Antibody substitutions against a bacterial Rieske domain-containing protein

An aspartate in a short loop between two strands, with a glutamate close by on either side, was the most distinctive residue of this site. The target was a bacterial Rieske domain-containing protein, possibly a single domain of it, and the binder was an antibody Fv with a heavy and a light chain. All the structures and binding effects described here were predicted by computation, and none was measured.

Target sequence: MSAFVKAARVAELAPGTMKQVAIGPRRVLLANVGGQFFAVDDTCTHEDASLSRGVLRGEWVKCPLHGSRFNVRTGEVVEDPASETLATYPVRIEGDEVWIGTPS

Starting design: VH: EVQLVQSGAEVKKPGESLKISCKGSGYSFTSSLIGWVRQMPGKGLEWMGIISFSDSYTRYSPSFQGQVTISADKSISTAYLQWSSLKASDTAMYYCARRGSDLNYGFNLAYWGQGTLVTVSS VL: QSVLTQPPSVSGAPGQRVTISCTGSSSNIGAGIAVHWYQQLPGTAPKLLIYGNNNRPSGVPDRFSGSKSGTSASLAITGLQSEDEADYYCQSWDGSSSASVFGGGTKLTVL

The two are predicted to dock like this:
Amino acid sequence: MSAFVKAARVAELAPGTMKQVAIGPRRVLLANVGGQFFAVDDTCTHEDASLSRGVLRGEWVKCPLHGSRFNVRTGEVVEDPASETLATYPVRIEGDEVWIGTPS
Amino acid sequence: EVQLVQSGAEVKKPGESLKISCKGSGYSFTSSLIGWVRQMPGKGLEWMGIISFSDSYTRYSPSFQGQVTISADKSISTAYLQWSSLKASDTAMYYCARRGSDLNYGFNLAYWGQGTLVTVSS
Amino acid sequence: QSVLTQPPSVSGAPGQRVTISCTGSSSNIGAGIAVHWYQQLPGTAPKLLIYGNNNRPSGVPDRFSGSKSGTSASLAITGLQSEDEADYYCQSWDGSSSASVFGGGTKLTVL
Repeated sequence: MSAFVKAARVAELAPGTMKQVAIGPRRVLLANVGGQFFAVDDTCTHEDASLSRGVLRGEWVKCPLHGSRFNVRTGEVVEDPASETLATYPVRIEGDEVWIGTPS
Repeated sequence: EVQLVQSGAEVKKPGESLKISCKGSGYSFTSSLIGWVRQMPGKGLEWMGIISFSDSYTRYSPSFQGQVTISADKSISTAYLQWSSLKASDTAMYYCARRGSDLNYGFNLAYWGQGTLVTVSS
Repeated sequence: QSVLTQPPSVSGAPGQRVTISCTGSSSNIGAGIAVHWYQQLPGTAPKLLIYGNNNRPSGVPDRFSGSKSGTSASLAITGLQSEDEADYYCQSWDGSSSASVFGGGTKLTVL
């Protein structure tokens, strides 16, 4: 059972944008994809680059370092050189707030 | 049951100030997302902006930025729309609306107030 | 001109199927951004009819459905009834203006 913590306001994260949030010791990428919110590890699995500093297009985020692409809904790699999936985090919307589940 | 009850109709002159209200009932609004929508006579719907009740964070449509102020008092579950100086072109119906319980689509407007008619004329 | 373009009017006979289009651009619907639909009966506030392209809120009959393709969305109404006579609006976020926008509205007449 994951503990949920407030990560953002619904209103501050427009569709097509993303931000890095801290969930305890973890850096998490929170993305608004077409009006829906998804959360994945912010650290690219190829090299330790911040994905939130890259480009979000549709469901895909492109790493700014070597251009690996990941699906933010599933964490899956969609373009090399990365080969390992991103961990995904449960997202819950409560009122005007976005909450992200954390490991217990 | 969720209800949004808006303040009554207003008849004003150009240059006057106005603040209209939208009070939520039957549900806690302490973390609600409330939007305002204008409908000019015989025209369509126009999105004006939204406010997060939890901390009064606001976003405005560029067409309305600087033209109106959206605010909230969460202690009484009330959102406000206000003008410092009304124009005849502000004559319209103004609706408040609350984001829906299907929470993964952040900008839908599921619950609507009855509207406040504002008439601005000499 | 509205950022989201809808036909000004559509009509149909009772029992028929009608569709209402909502045409946007690459800065909104074409960017994969969700479309919501609203029904406004005469003299009343709008009501959410479809959210997230194709989801019906509780209480909305299944003869109302939504779809999205490319830069356009469509609302379909089957088994048309006289009480469906209303104005219909689409809504989407528009990235170029950084705002939510409504379509210009479509008046549905039941013949």

Numbering ran sequentially along each chain and followed no antibody scheme. The aspartate was target Asp96, part of the stretch from Ile93 to Glu97. Two other stretches of the target completed the site: Arg9 to Pro15, which included a short helix, and Gly34 to Phe37. In the starting design the heavy chain reached all three, while the light chain lay against target Ala14, Pro15 and Gly34. Each mutant was made from the running best and compared with it.

1. Heavy Leu103Asp ranked about level with the starting design, which remained the running best. The leucine, in CDR-H3, only grazed target Ile93, and the aspartate did the same. Exchanging a hydrophobic side chain for a charged one is usually costly at a buried position, so the unchanged ranking suggested that this one lay at the rim of the interface.

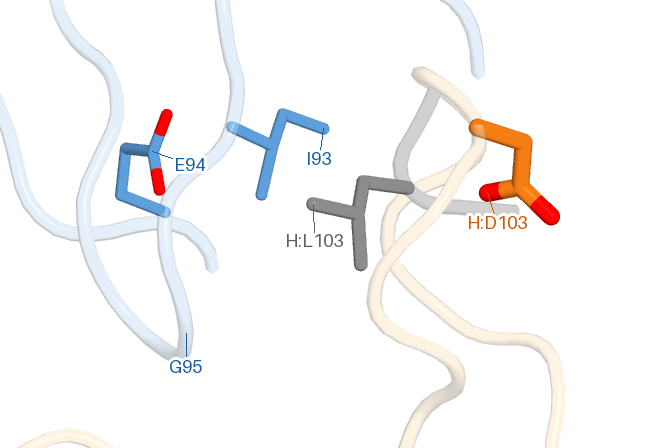
Heavy Leu103Asp near target Ile93, Glu94 and Gly95, with the old side chain in gray, the new one in orange and the target's residues in blue. Throughout, dashed lines are the polar contacts of just the one model drawn; some don't hold up in repeat predictions, and the text doesn't count them.

2. Heavy Ser54Arg scored far below the running best. The serine, in CDR-H2, had held target Asp96 with hydrogen bonds from both its backbone and its side chain. The mutant could not be placed reliably on the target, so the arginine's contacts were unknown. A positive charge might seem a natural partner for an aspartate, but this long side chain probably could not reproduce the close fit of a small hydroxyl.

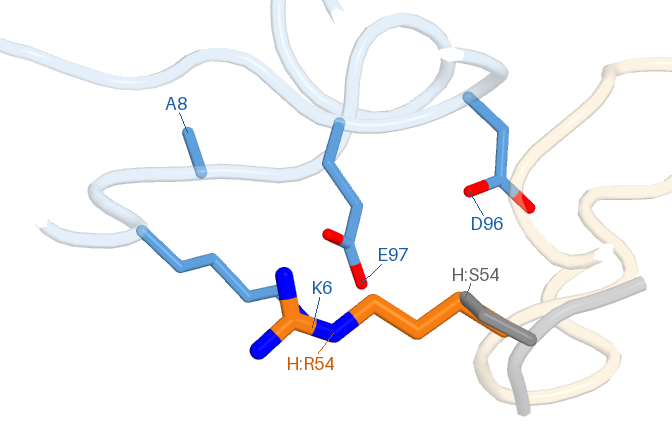
Heavy Ser54Arg laid onto the earlier design's pose, with target Lys6, Ala8, Asp96 and Glu97.

3. Heavy Ser54Leu came out far behind in the prediction. No trustworthy arrangement of the complex emerged to compare with the serine's hydrogen bonds to target Asp96. Leucine has no side-chain donor, and it would presumably have set a branched hydrocarbon beside a carboxylate that needed a polar partner.

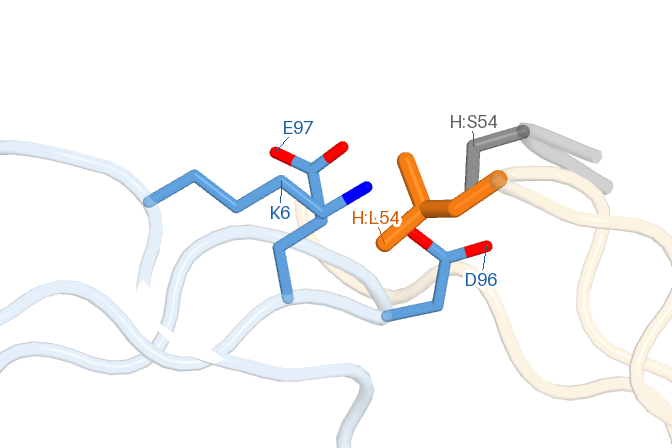
Heavy Ser54Leu superimposed on the earlier design's pose, beside target Lys6, Asp96 and Glu97.

4. With heavy Ser54Tyr, the modelled interaction got much weaker, and the antibody's position on the target was left uncertain. Tyrosine shares serine's hydroxyl group but carries it at the far end of a rigid ring. The likely lesson was that target Asp96 needed its donor close to the binder's backbone, with little bulk around it.

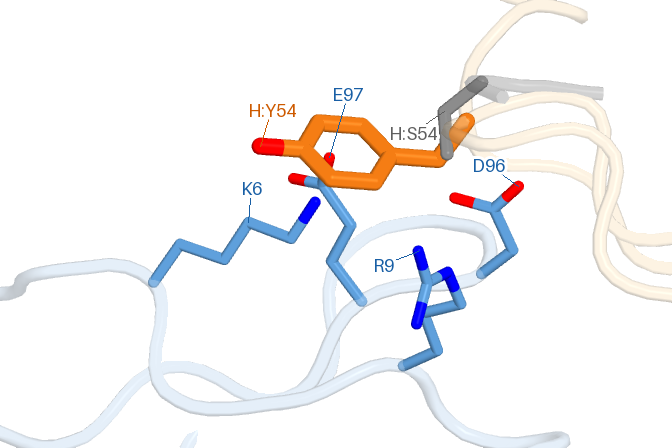
Heavy Ser54Tyr laid onto the earlier design's pose, with target Lys6, Arg9, Asp96 and Glu97.

5. Light Ile33His left the ranking essentially unchanged and was not carried forward. The isoleucine, in CDR-L1, rested against target Pro15 and Gly34, and the histidine covered the same residues. Since a polar ring served about as well as an aliphatic chain, this contact did not appear to depend on a strongly hydrophobic side chain.

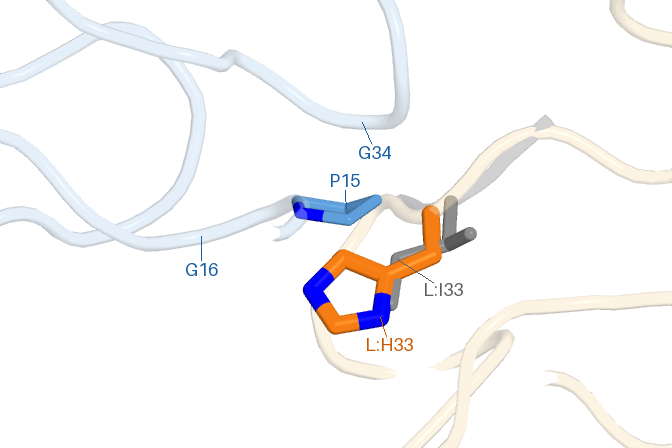
Light Ile33His beside target Pro15, Gly16 and Gly34.

6. Light Trp93Tyr scored on a par with the running best, so the tryptophan stayed. Both side chains, projecting from CDR-L3, lay against target Ala14 and Pro15. Aromatic faces often pair well with a proline ring, and the smaller tyrosine apparently offered enough flat surface for the purpose.

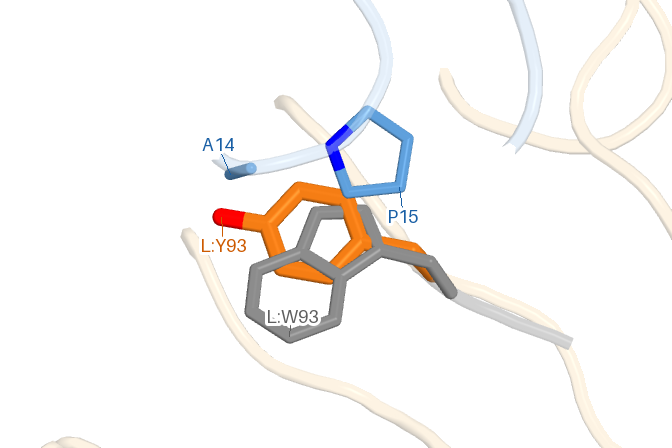
Light Trp93Tyr with target Ala14 and Pro15.

7. Light Ile33Asn ranked better and became the running best. Where the isoleucine had sat against target Pro15 and Gly34, the asparagine only brushed them. Reduced contact did not by itself explain the gain. One possibility was that a compact polar side chain suited this edge of the interface, or the shape of CDR-L1, better than either isoleucine or histidine.

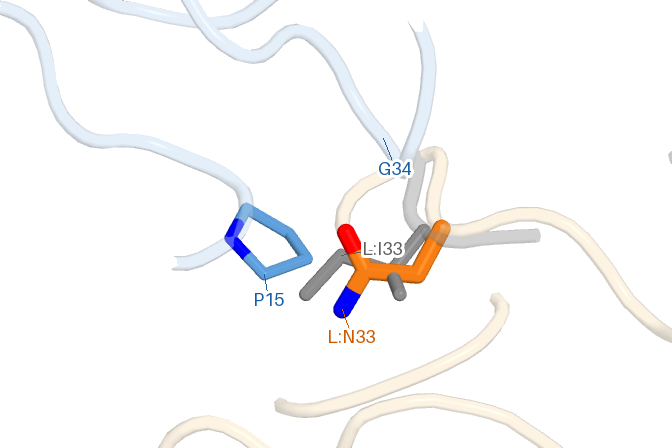
Light Ile33Asn near target Pro15 and Gly34.

8. Heavy Leu33Tyr fell far below the new running best. This leucine, in CDR-H1, had spanned two parts of the target, touching Val10 and Ala11 in the helix and Asp96 in the loop. The mutant gave no dependable model of the complex. A plausible reading was that the space between helix and loop accommodated a leucine but not a longer, rigid aromatic side chain.

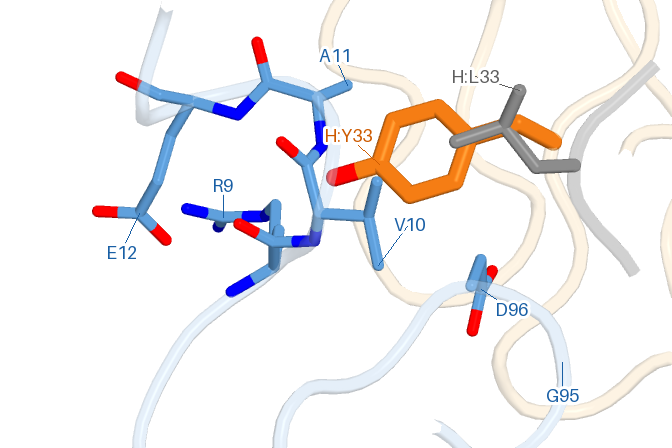
Heavy Leu33Tyr superimposed on the earlier design's pose, with target Arg9 to Glu12, Gly95 and Asp96.

9. Heavy Leu103Thr came out ahead in the prediction and was carried forward with light Asn33. The leucine's glancing contact with target Ile93 disappeared, and the threonine found no consistent partner on the target. Elsewhere, heavy Leu33 lost its contact with target Ala11. These changes did not account for the improvement. Threonine, which branches close to the backbone, may have favored a useful shape of CDR-H3 in a way that leucine and aspartate did not.

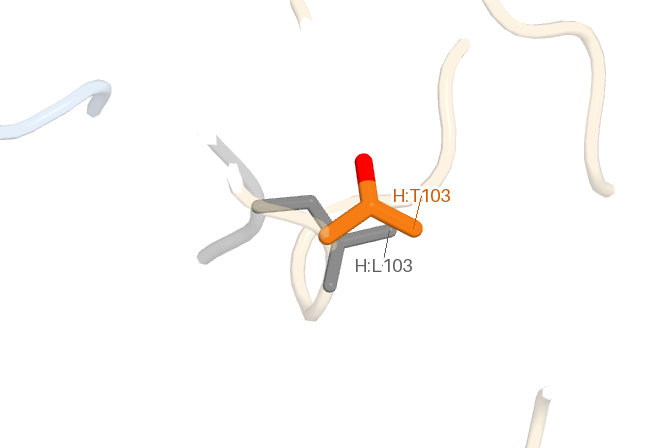
Heavy Leu103Thr, with no target residue near enough to be drawn.

10. Heavy Ser54Lys ranked far worse than the running best. The lysine kept the backbone hydrogen bond to target Asp96 but lost the one made by the serine's side chain, and instead lay along target Glu97 and formed a salt bridge with it. Heavy Ser52 also gained a hydrogen bond to target Asp96. The new contacts evidently did not compensate. Taken with arginine, leucine and tyrosine, the result suggested that position 54 needed serine's small size, its well-placed hydroxyl, or both.

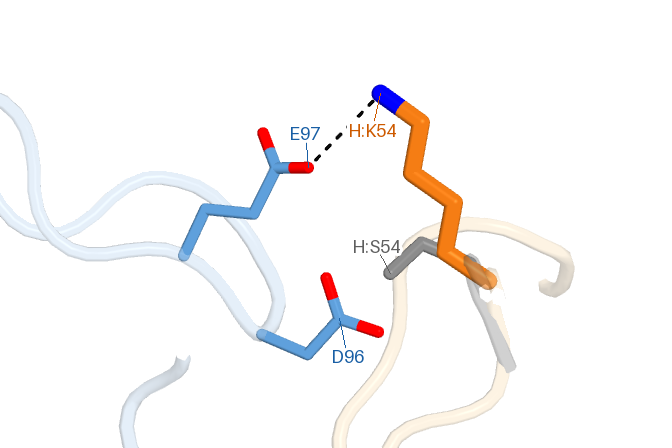
Heavy Ser54Lys beside target Asp96 and Glu97.

11. Heavy Ser31Glu made the modelled interaction weaker and was dropped. The serine, in CDR-H1, met target Asp96 through a hydrogen bond between their backbones, and the glutamate preserved that bond. With no contact lost, the likeliest cost was electrostatic, because the substitution brought a negative charge toward target Glu94, Asp96 and Glu97.

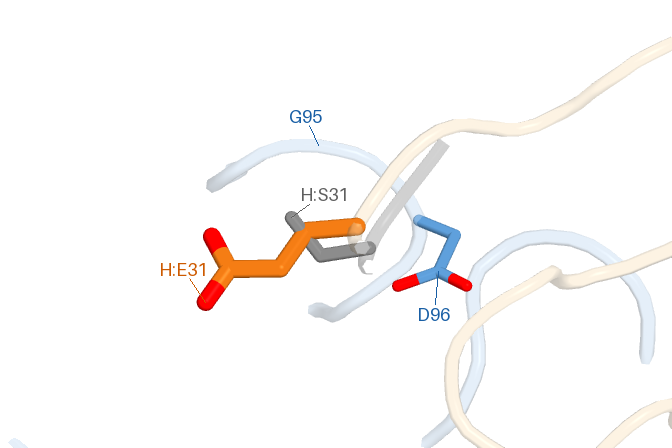
Heavy Ser31Glu with target Gly95 and Asp96.

12. Heavy Ser31Asp scored below the running best. The backbone hydrogen bond to target Asp96 survived, but the new carboxylate sat close to that residue's own negative charge. Two acidic side chains of different lengths had now lowered the ranking from this position, which supported repulsion as the explanation.

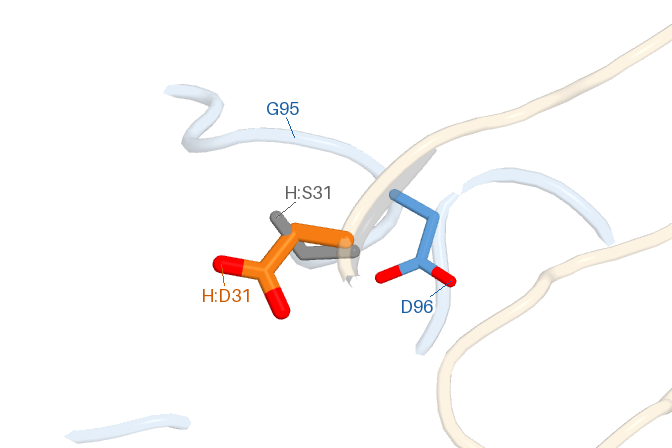
Heavy Ser31Asp with target Gly95 and Asp96.

13. Heavy Arg99Tyr came out far behind in the prediction. The arginine, in CDR-H3, had leaned on target Ile93 and donated a hydrogen bond to the backbone of target Gly95. The tyrosine made no lasting contact with the target, and heavy Phe107 also lost its contact with target Ala11. Arginine's long, flexible stem and terminal donors seemed to do two jobs that the ring could not take over, and the disturbance may have spread through the loop.

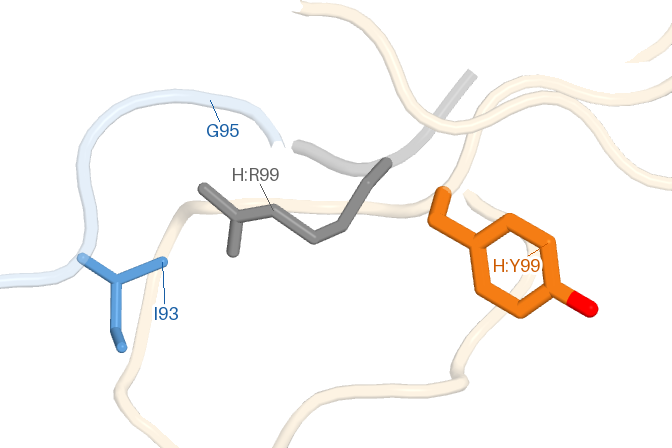
Heavy Arg99Tyr near target Ile93 and Gly95.

14. Heavy Ser31Lys scored above the running best and replaced it. Like the serine, the lysine made the backbone hydrogen bond to target Asp96, and its side chain added packing and a salt bridge with target Glu97. Attraction to this acidic stretch would explain both this gain and the losses with glutamate and aspartate. A lysine at heavy position 54 had reached the same target glutamate, but gave up a hydrogen bond to do so, whereas here the existing contact was kept.

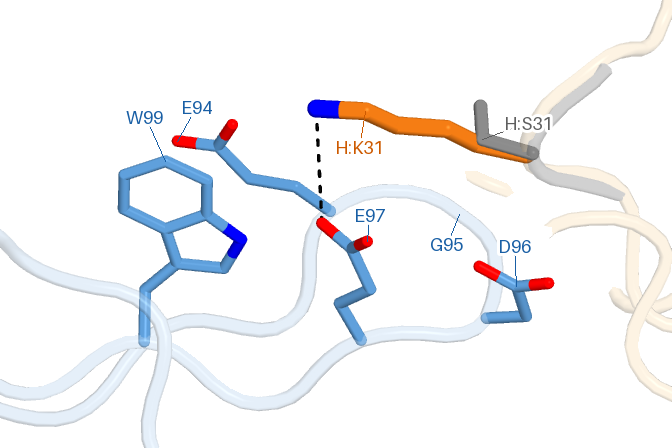
Heavy Ser31Lys with target Glu94, Gly95, Asp96, Glu97 and Trp99.

15. With light Trp93Met, the modelled interaction got much weaker. The tryptophan had covered target Ala14 and Pro15, while the mutant's placement was too uncertain for any contacts to be read. Methionine is hydrophobic, but it is flexible and has no flat face. Since tyrosine had been tolerated, an aromatic ring seemed to matter more here than hydrophobicity alone.

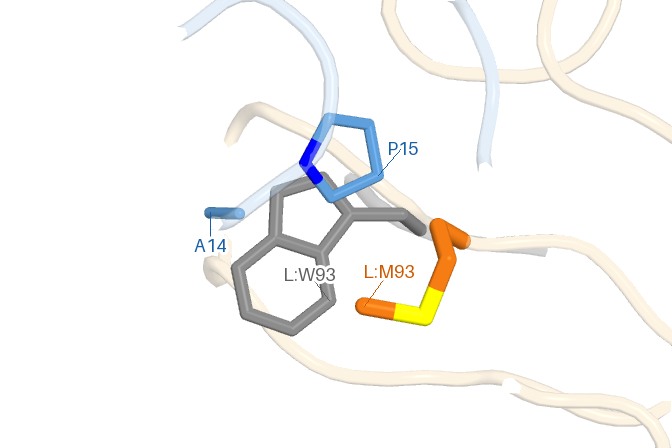
Light Trp93Met laid onto the earlier design's pose, beside target Ala14 and Pro15.

16. Light Trp93Ile ranked far worse, and the running best stood. Where the tryptophan had touched target Ala14 and Pro15, the isoleucine touched Pro15 and Gly34. The heavy chain's contacts shifted too. Heavy Ser52 and Asn104 gained hydrogen bonds to target Asp96 and Gln36 respectively, and heavy Thr103 gained a backbone hydrogen bond with target Ile93. Meanwhile heavy Tyr105 lost its packing against target Gly35, and heavy Phe107 parted from target Ala11. The added polar contacts apparently could not make up for the missing ring and the packing lost with it.

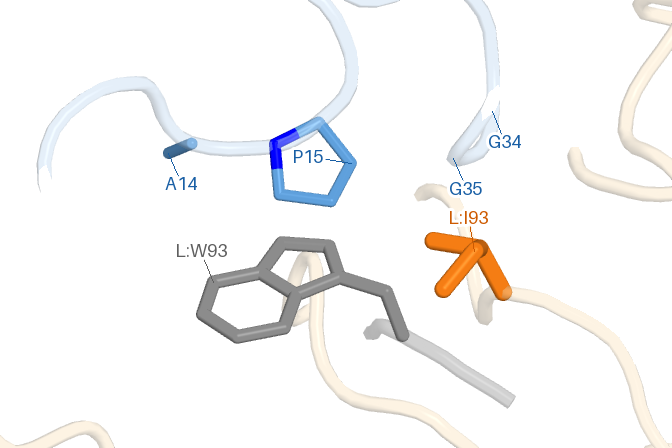
Light Trp93Ile with target Ala14, Pro15, Gly34 and Gly35.

The best design overall was mutant 14, which combined light Ile33Asn, heavy Leu103Thr and heavy Ser31Lys. It ranked far better than the starting design, and its interface was predicted with moderate confidence.

Final design: VH: EVQLVQSGAEVKKPGESLKISCKGSGYSFTKSLIGWVRQMPGKGLEWMGIISFSDSYTRYSPSFQGQVTISADKSISTAYLQWSSLKASDTAMYYCARRGSDTNYGFNLAYWGQGTLVTVSS VL: QSVLTQPPSVSGAPGQRVTISCTGSSSNIGAGNAVHWYQQLPGTAPKLLIYGNNNRPSGVPDRFSGSKSGTSASLAITGLQSEDEADYYCQSWDGSSSASVFGGGTKLTVL

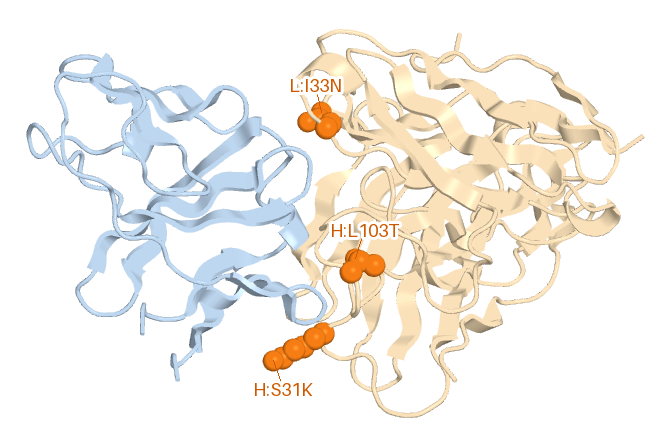
The whole final complex, with the target in pale blue, the binder in pale orange and the side chains that differ from the start as orange spheres.

At the target's acidic stretch, the predictions favored close hydrogen bonding supported by positive charge. Heavy Ser54 held target Asp96, helped by the backbones of heavy Phe53 and Lys31. Lysine at heavy position 31 paired with target Glu97, arginine at heavy position 99 engaged target Ile93 and Gly95, and leucine at heavy position 33 fitted between target Val10 and Asp96. Over target Ala14 and Pro15, the preference at light position 93 was for an aromatic ring, either tryptophan or tyrosine. At the rim, small neutral polar side chains ranked best, namely asparagine at light position 33 and threonine at heavy position 103, for reasons the contacts left open.

Other contacts ran through the final model but were never tested by substitution. These included the salt bridge from heavy Asp55 to target Arg9, the packing of heavy Tyr57 and Phe107 around the target's short helix, the hydrogen bond from heavy Tyr105 to target Gln36, and backbone hydrogen bonds from heavy Gly106 and light Ala34 to target Gly35 and Gly34 respectively.

The predictions disfavored acidic side chains at heavy position 31, larger side chains at heavy position 54, tyrosine at heavy positions 33 and 99, and nonaromatic hydrophobic replacements at light position 93. They favored a new salt bridge to this target only where the hydrogen bonds already holding Asp96 stayed intact.